# Mutating a minibinder against a DUF6933 domain

The target was a DUF6933 domain-containing protein from the Terrabacteria group.

Target sequence: MILRCTAKMLTLLGVRATALADAPPSGDDWYLNLLWIDRRKCLLLTHADTLFPVFVADVRKADLRPIGPYVVSLVEEHLRSEDLALDTLGRLDPGGVRLAKTASRSILGVTNETAFHARYRIEAMGGIDRSGAVLLNRFLRQTLHNRGGAYVTPLDLVAQRLRFE

Starting minibinder: MRRRLRLSKEARRYFDSLRKKIERSKFKPEIKRILKRFVEEVLKGNAEEAIREALRELFKLYEEGKISVREYEKASNIVFAAMAFLLRQ

Structure prediction before any mutation:
Amino acid sequence: MILRCTAKMLTLLGVRATALADAPPSGDDWYLNLLWIDRRKCLLLTHADTLFPVFVADVRKADLRPIGPYVVSLVEEHLRSEDLALDTLGRLDPGGVRLAKTASRSILGVTNETAFHARYRIEAMGGIDRSGAVLLNRFLRQTLHNRGGAYVTPLDLVAQRLRFE
Amino acid sequence: MRRRLRLSKEARRYFDSLRKKIERSKFKPEIKRILKRFVEEVLKGNAEEAIREALRELFKLYEEGKISVREYEKASNIVFAAMAFLLRQ
């Protein structure tokens, strides 16, 4: 698993961008973004090929050490919540997570759209403390993204991937 | 600076068409009322507040058990699709 971190995320992890080796882009890369919602640190993971989001509210810096097992556990939990096989979105090995810089402006744009929708969803649900993780993430997996002139959701792209293994 | 949007001719057509689609839909009456009010508030230039209020009211119906999660998803996605259209204006 390649975990592509934003500059703000690398700073939070105490990792210098110059210390990261280049890694060629893969459809099974995960983008990791740091968000601030209701004065809380939140994380948004985005799968590169399917745009599948994993949103986590109220993280502590200590919980991110080590980041590999933490991210793999989160992705596995949310794949189970969708009744998806744990290898649906690439191999998940907690000891095999490598950090890299972000490589796609398009995926960063999708991540920003998902974060924008998350803010509206959280407000409608009564704030971050009232926003159950499973339910919020179910809604975010239906976010409409413009991909090549067509609007698609992450769940549409997952379904397409499962048809064309 | 106030964030009330003056609607273009294309935007007015979009929301007039959306009102008709809501009327013809199989949504429950409670959902139709919320979505029609949403359209009317957008047409009055109150789009940002209309989006927030519609999403809150729809989620409240779901929380109260008056609509299913699938009904909430379908109705709220109409609001988000309209928001995506407005952001491109």
């Amino acid at each position: 698993m390649i975990l592509r971190c934003t500059a703000k995320m690398l700073t939070l992890l105490g990792v210098r961008a110059t210390a990261l080796a280049d890694a060629p882009p893969s459809g099974d890369d995960w983008y990791l973004n740091l968000l601030w919602i209701d004065r809380r640190k939140c994380l948004l993971l985005t799968h590169a090929d399917t745009l599948f989001p994993v949103f986590v509210a109220d993280v502590r810096k200590a919980d991110l050490r080590p980041i590999g097992p933490y991210v793999v556990s989160l992705v596995e939990e949310h794949l189970r919540s969708e009744d998806l096989a744990l290898d649906t979105l690439g191999r998940l090995d907690p000891g095999g997570v490598r950090l890299a810089k972000t490589a796609s402006r398009s995926i960063l744009g999708v991540t920003n759209e998902t974060a924008f929708h998350a803010r509206y969803r959280i407000e409608a649900m009564g704030g971050i403390d009232r926003s159950g993780a499973v339910l919020l993430n179910r809604f975010l997996r239906q976010t409409l993204h413009n991909r090549g002139g067509a609007y698609v959701t992450p769940l549409d792209l997952v379904a397409q991937r499962l048809r064309f293994e | 600076m106030r964030r009330r949007l003056r609607l273009s001719k294309e935007a007015r057509r979009y929301f007039d068409s959306l009102r008709k689609k809501i009327e013809r839909s199989k949504f429950k009456p409670e959902i139709k009322r919320i979505l029609k009010r949403f359209v009317e508030e957008v047409l009055k230039g109150n789009a940002e507040e209309a989006i927030r209020e519609a999403l809150r009211e729809l989620f409240k119906l779901y929380e109260e058990g008056k609509i299913s999660v699938r009904e909430y998803e379908k109705a709220s996605n109409i609001v988000f699709a309209a928001m995506a259209f407005l952001l491109r204006q």

All structures and binding outcomes here were predicted by computation, not measured in an assay.

## I to M at position 51, F to L at 80, A to R at 81, A to Y at 84

On the binder's third helix, I51 lay against the target's Y120 (residues numbered above 100 are always the target's). On its fourth, F80 touched H117, Y120 and R121, A81 grazed L144, and A84 made no lasting contact.

This variant was predicted to bind more tightly and became the best design so far. M51 kept Y120, L80 met F116, H117 and R121, R81 reached Y151, and Y84 covered E113 and F116. Replacing alanines with larger residues probably buried more surface, though no mutation was tested alone.

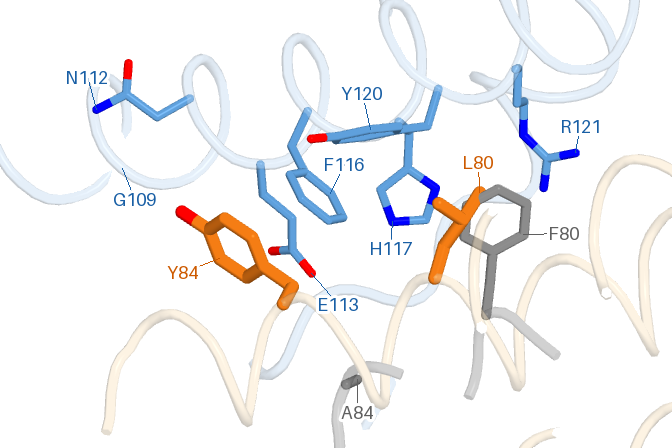
F to L at 80 and A to Y at 84 near F116 and H117, with old side chains gray, new ones orange and target residues blue. Here and below, any dashes link polar atoms that lie close in one sampled model; some don't hold up in repeat predictions, and the text doesn't count them.

## L to F at position 55, Y to N at 72

L55 rested on Y120, and Y72, in the fourth helix, on F139. The pair was predicted to destabilize the complex greatly. Both replacements kept those partners, but N77 lost its hydrogen bond to R121 and E73 its salt bridge to R138. Small, polar asparagine may have covered F139 poorly.

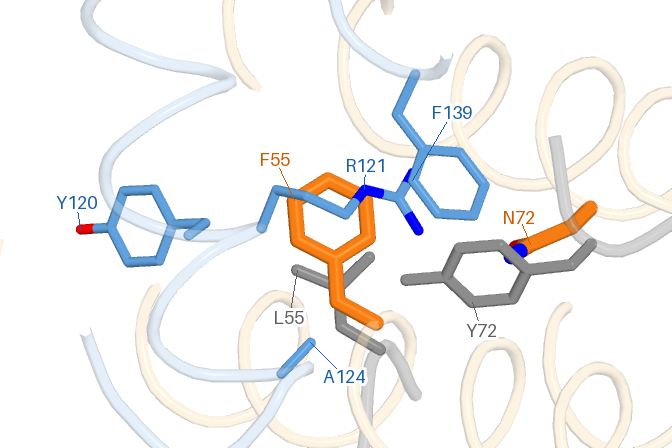
L to F at 55 and Y to N at 72, with Y120 and F139.

## R to H at position 52, Y to K at 72

R52 formed a salt bridge with E123, while Y72 touched F139. The variant was a far poorer predicted binder and could not be placed reliably. Short, mostly neutral histidine plausibly forfeited the bridge, and lysine brought charge to an aromatic contact.

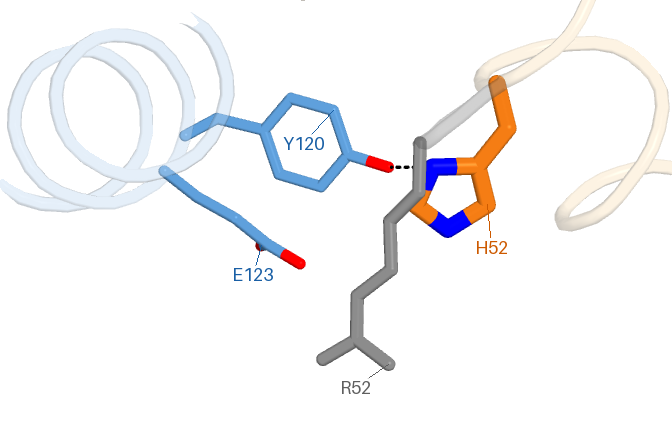
R to H at 52, with Y120 and E123.

## E to P at position 73, N to Q at 77, L to Y at 80, R to D at 81

E73 paired with R138 and touched F139; N77 hydrogen-bonded to R121 and the Q142 backbone. L80 met F116, H117 and R121, and R81 met Y151. These mutations were expected to hurt badly, leaving the binding geometry uncertain. Proline may have disrupted the fourth helix.

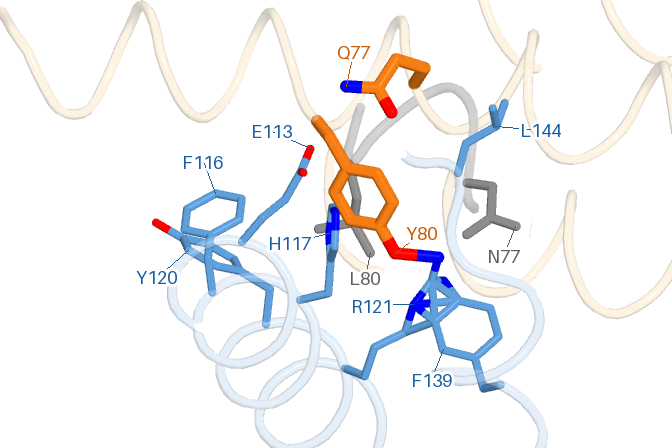
L to Y at 80 and N to Q at 77, with H117 and R121.

## S to E at position 76, Y to V at 84

S76 hydrogen-bonded to R121, and Y84 covered E113 and F116. Much weaker binding was predicted, without a dependable model of the complex. Glutamate could attract R121 but perhaps lacked room, while valine offered less surface than tyrosine.

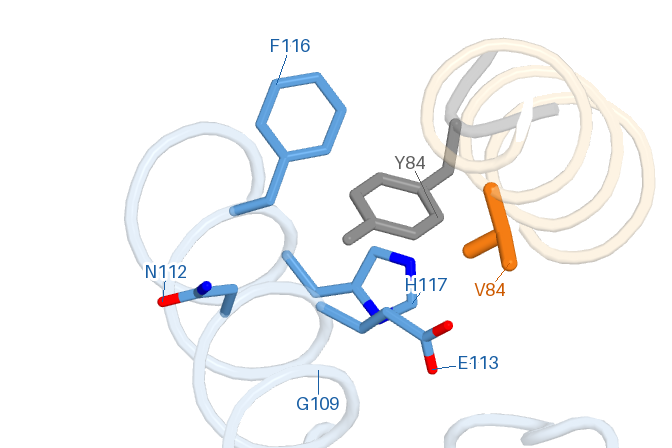
Y to V at 84, with E113 and F116.

## R to F at position 52, L to R at 55, V to A at 69, Y to K at 84

R52 paired with E123, L55 touched Y120, V69 met R138 and F139, and Y84 covered E113 and F116. The variant was predicted to bind far more weakly, with no clear placement. Losing a salt bridge while charging two packing positions was a plausible cause.

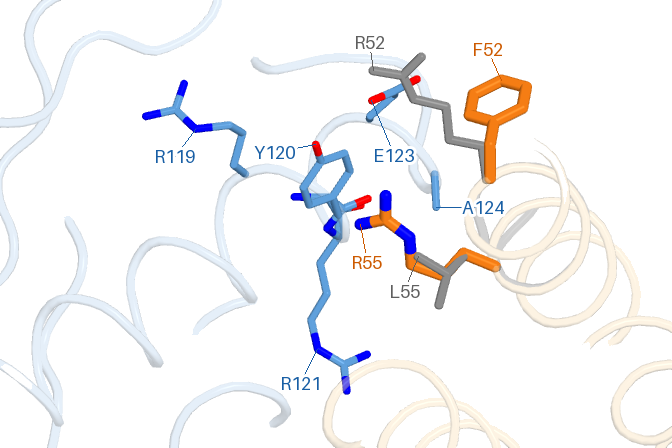
R to F at 52 and L to R at 55 near Y120 and E123, with the variant overlaid on the earlier design's pose.

## F to W at position 59, E to L at 73

F59, in the third helix, touched M125; E73 paired with R138 and lay against F139.

These mutations were predicted to stabilize the complex and were carried forward into a new best design so far. W59 spanned A124, M125, L135 and F139, L73 met F139 and Q142, and Y72 gained a hydrogen bond to R121. Fuller coverage of this hydrophobic patch apparently outweighed the lost salt bridge.

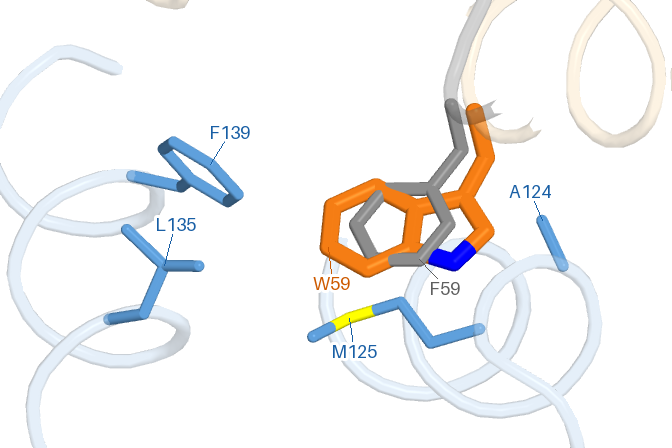
F to W at 59, with A124, M125, L135 and F139.

## E to D at position 48, R to Q at 56, N to S at 77, Y to D at 84

E48 hydrogen-bonded to Y120, and R56 grazed A124. N77 bonded to R121 and Q142, while Y84 covered N112, E113 and F116. The result was a much poorer predicted binder. D48 only brushed Y120, S77 kept R121 alone, and D84 traded packing for a hydrogen bond to H117. The shorter side chains probably lacked reach.

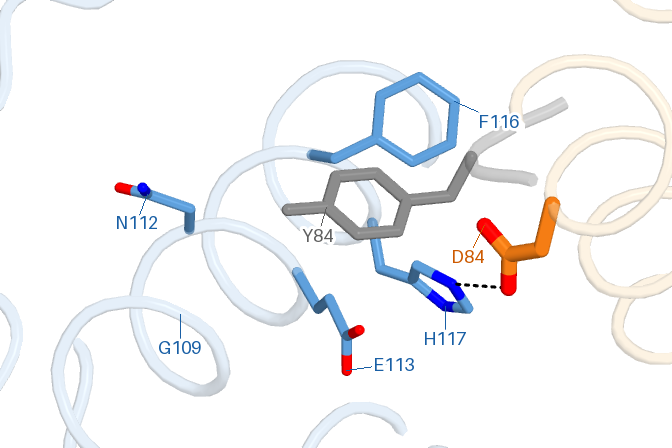
Y to D at 84, with F116 and H117.

## R to M at position 52, S to T at 76, M to Q at 83, Y to E at 84

R52 touched Y120 and paired with E123, S76 bonded to R121, and M83 and Y84 shared F116. The set was predicted to destabilize the complex severely. T76 and Q83 kept their partners, and E84 touched F116 and bonded to H117. M52 lost the salt bridge, though R56 formed one. More polar surroundings may have suited F116 poorly.

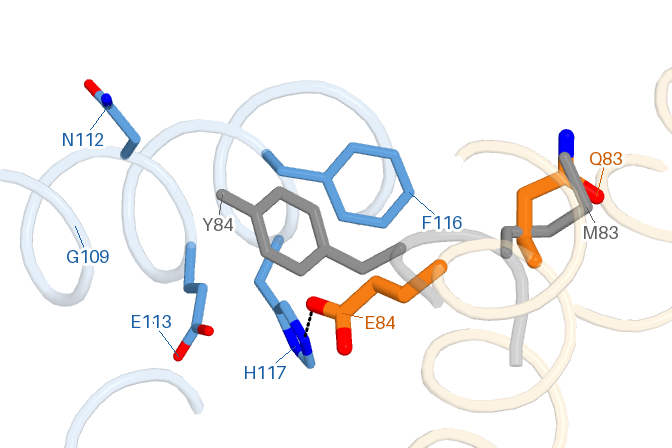
Y to E at 84 and M to Q at 83, with F116 and H117.

## E to T at position 48, S to A at 76, N to Q at 77, L to V at 87

E48 hydrogen-bonded to Y120, S76 and N77 bonded to R121, and L87 touched F116. The changes were expected to hurt greatly, and no trustworthy arrangement emerged. Alanine's missing hydroxyl and glutamine's extra length may have upset the bonding around R121.

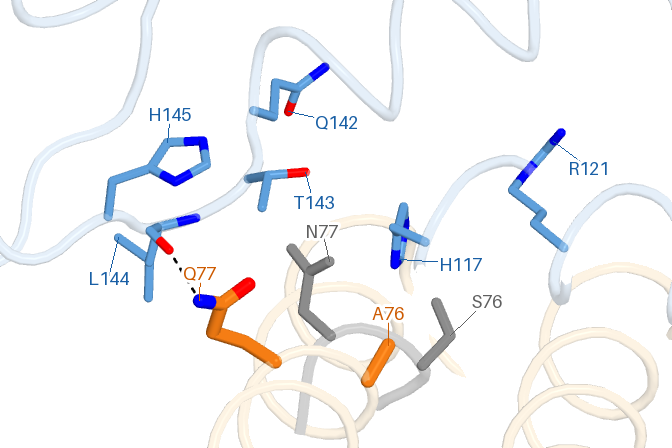
N to Q at 77 and S to A at 76, with R121 and Q142.

## R to K at position 52, L to V at 73

R52 touched Y120 and paired with E123; L73 met F139 and Q142. Predicted binding was essentially unchanged, so the best design so far stood. Both replacements kept these contacts, presumably because lysine preserved the charge and valine the aliphatic character.

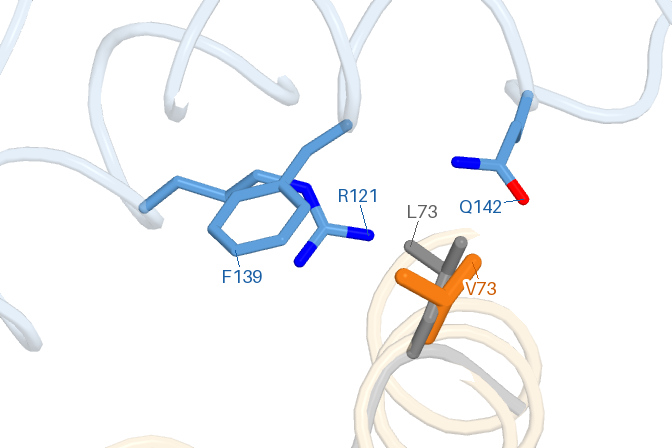
L to V at 73, with F139 and Q142.

## W to F at position 59, L to M at 73, N to Y at 77, Y to V at 84

W59 filled the patch around M125, L73 met F139 and Q142, N77 bonded to R121 and Q142, and Y84 covered N112, E113 and F116. This variant was predicted to bind much more weakly. M73 added R121, but F59 lost A124, V84 kept only F116, and Y77 exchanged its hydrogen bonds for contact with H117 and L144. The losses probably added up.

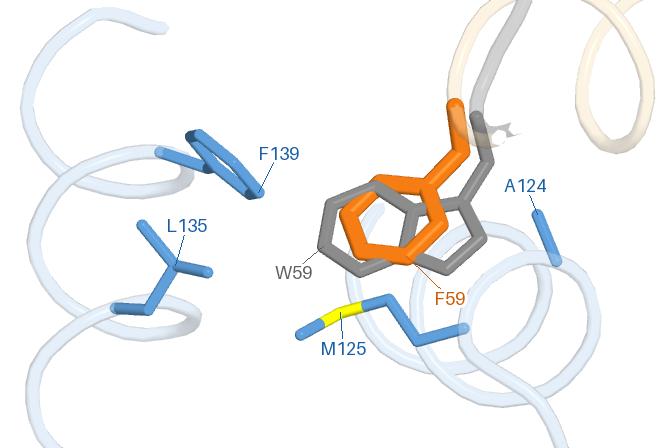
W to F at 59, with A124, M125, L135 and F139.

## M to K at position 51, L to V at 55

Both old residues lay against Y120, and M51 also reached F116. A far poorer predicted binder resulted, its position unresolved. Lysine's charge and valine's shorter reach may have spoiled the nonpolar cover over these rings.

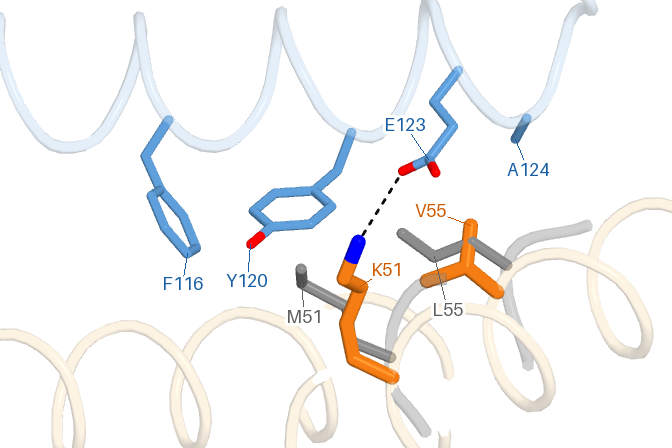
M to K at 51 and L to V at 55, with F116 and Y120.

## R to Y at position 52, L to Q at 73, L to Q at 80, L to M at 87

R52 paired with E123, L73 touched F139 and Q142, and L80 and L87 shared F116. The mutations were predicted to destabilize the complex sharply, and the binder's placement was doubtful. Likely costs were the removed charge and two polar amides beside aromatic rings.

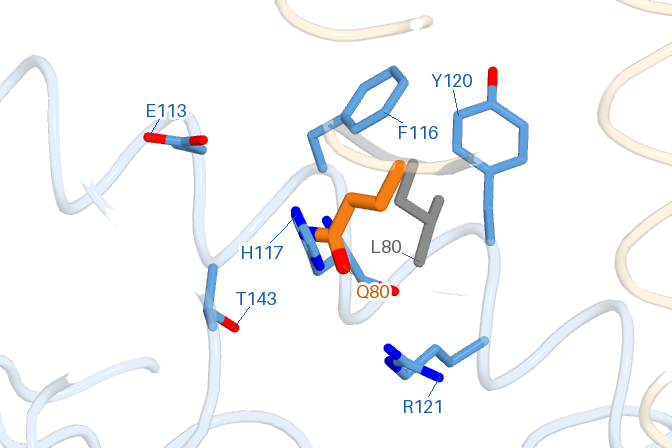
L to Q at 80 near F116, H117 and R121, with the variant overlaid on the earlier design's pose.

## L to I at position 5, R to K at 6, E to K at 10, E to G at 49

These residues, in the opening loop and the first and third helices, had no persistent target contacts. The set was expected neither to help nor to hurt and was not kept. The replacements also stayed off the target, which probably explained the tolerance.

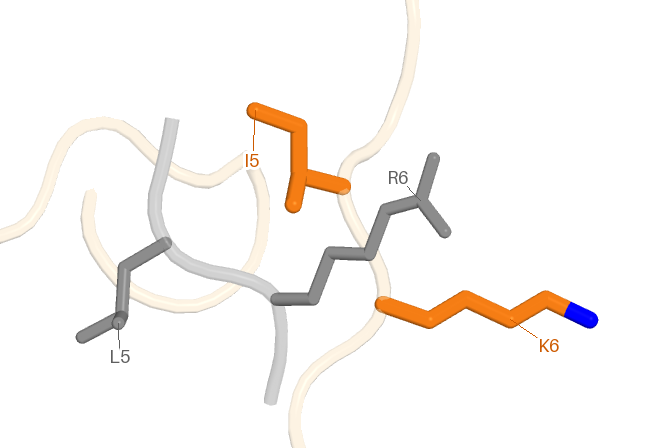
L to I at 5 and R to K at 6, with the old binder overlaid on the new pose and no target residue nearby.

## R to K at position 52, E to L at 53

R52 touched Y120 and paired with E123, while E53 had no regular partner. The variant was predicted to bind about as well and was not adopted. L53 stayed clear of the target, and K52 touched E123 without a salt bridge, suggesting that a nearby positive charge sufficed.

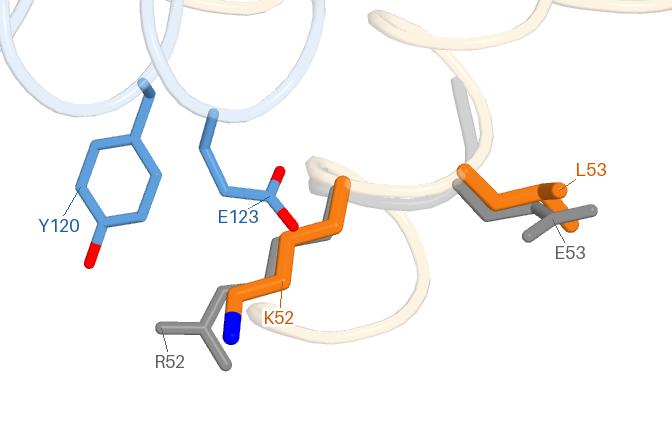
R to K at 52 and E to L at 53, with Y120 and E123.

## R to H at position 52, R to L at 56, Y to M at 62, L to P at 80

R52 paired with E123, R56 grazed A124, Y62 brushed L135, and L80 met F116, H117 and R121. Far weaker binding was predicted, with no credible docking arrangement. Proline probably distorted the fourth helix, and both arginines near E123 were gone.

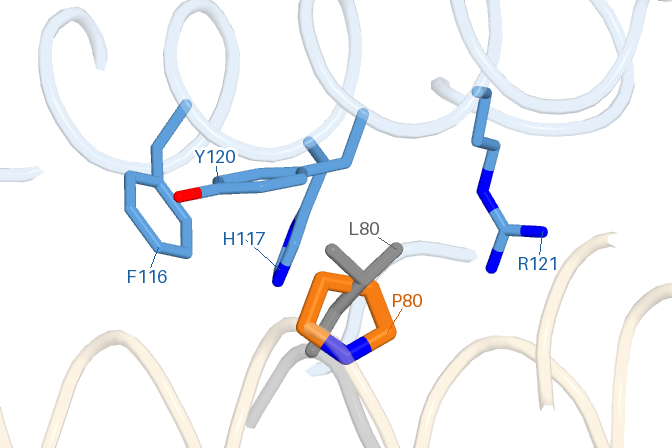
L to P at 80, with F116, H117, Y120 and R121.

## R to M at position 52, L to M at 55, Y to F at 72, L to Y at 73

R52 paired with E123, L55 touched Y120, Y72 bonded to R121, and both Y72 and L73 met F139. The combination was expected to hurt considerably. M52 lost the salt bridge, M55 shifted to A124, and F72 lacked the hydroxyl for R121. New bonds from Y73 to the Q142 backbone and R56 to E123 apparently failed to compensate.

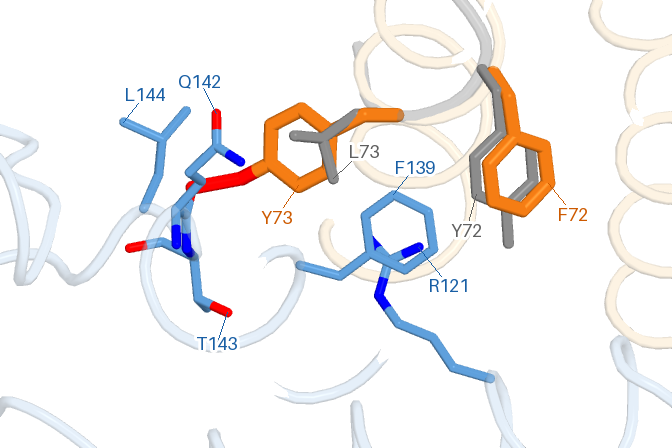
L to Y at 73 and Y to F at 72, with R121, F139 and Q142.

## What the predictions favored

The best design overall carried M51, W59, L73, L80, R81 and Y84 as its changes from the start. It was a better predicted binder, with a confidently modelled interface.

Final sequence: MRRRLRLSKEARRYFDSLRKKIERSKFKPEIKRILKRFVEEVLKGNAEEAMREALRELWKLYEEGKISVREYLKASNIVLRAMYFLLRQ

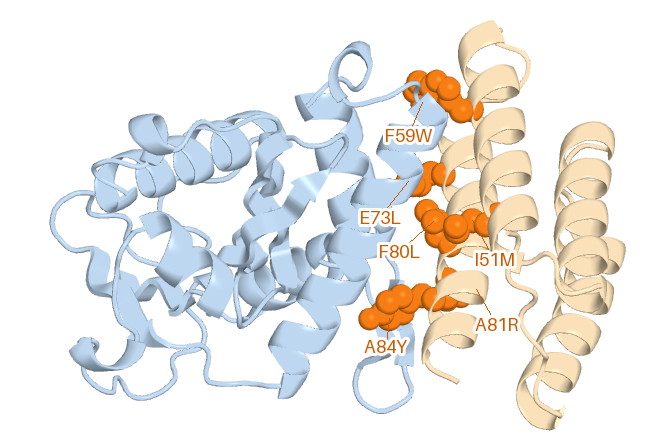
The final complex, with the target pale blue, the binder pale orange and side chains differing from the start as orange spheres.

Because mutations came in groups, individual preferences remained inferences. The predictions favored nonpolar cover for the target's aromatic rings: M51 and L55 on Y120, and L80, M83, Y84 and L87 around F116. They favored a large ring at 59 for the M125 patch, with V69, Y72 and leucine or valine at 73 against F139, and R81 reaching Y151.

The favored polar contacts were Y72, S76 and N77 around R121, E48 at Y120, and arginine or lysine at 52 facing E123. The predictions argued against proline in the fourth helix, smaller or charged residues at 84, polar replacements at 51, 55 and 80, and loss of the positive charge at 52.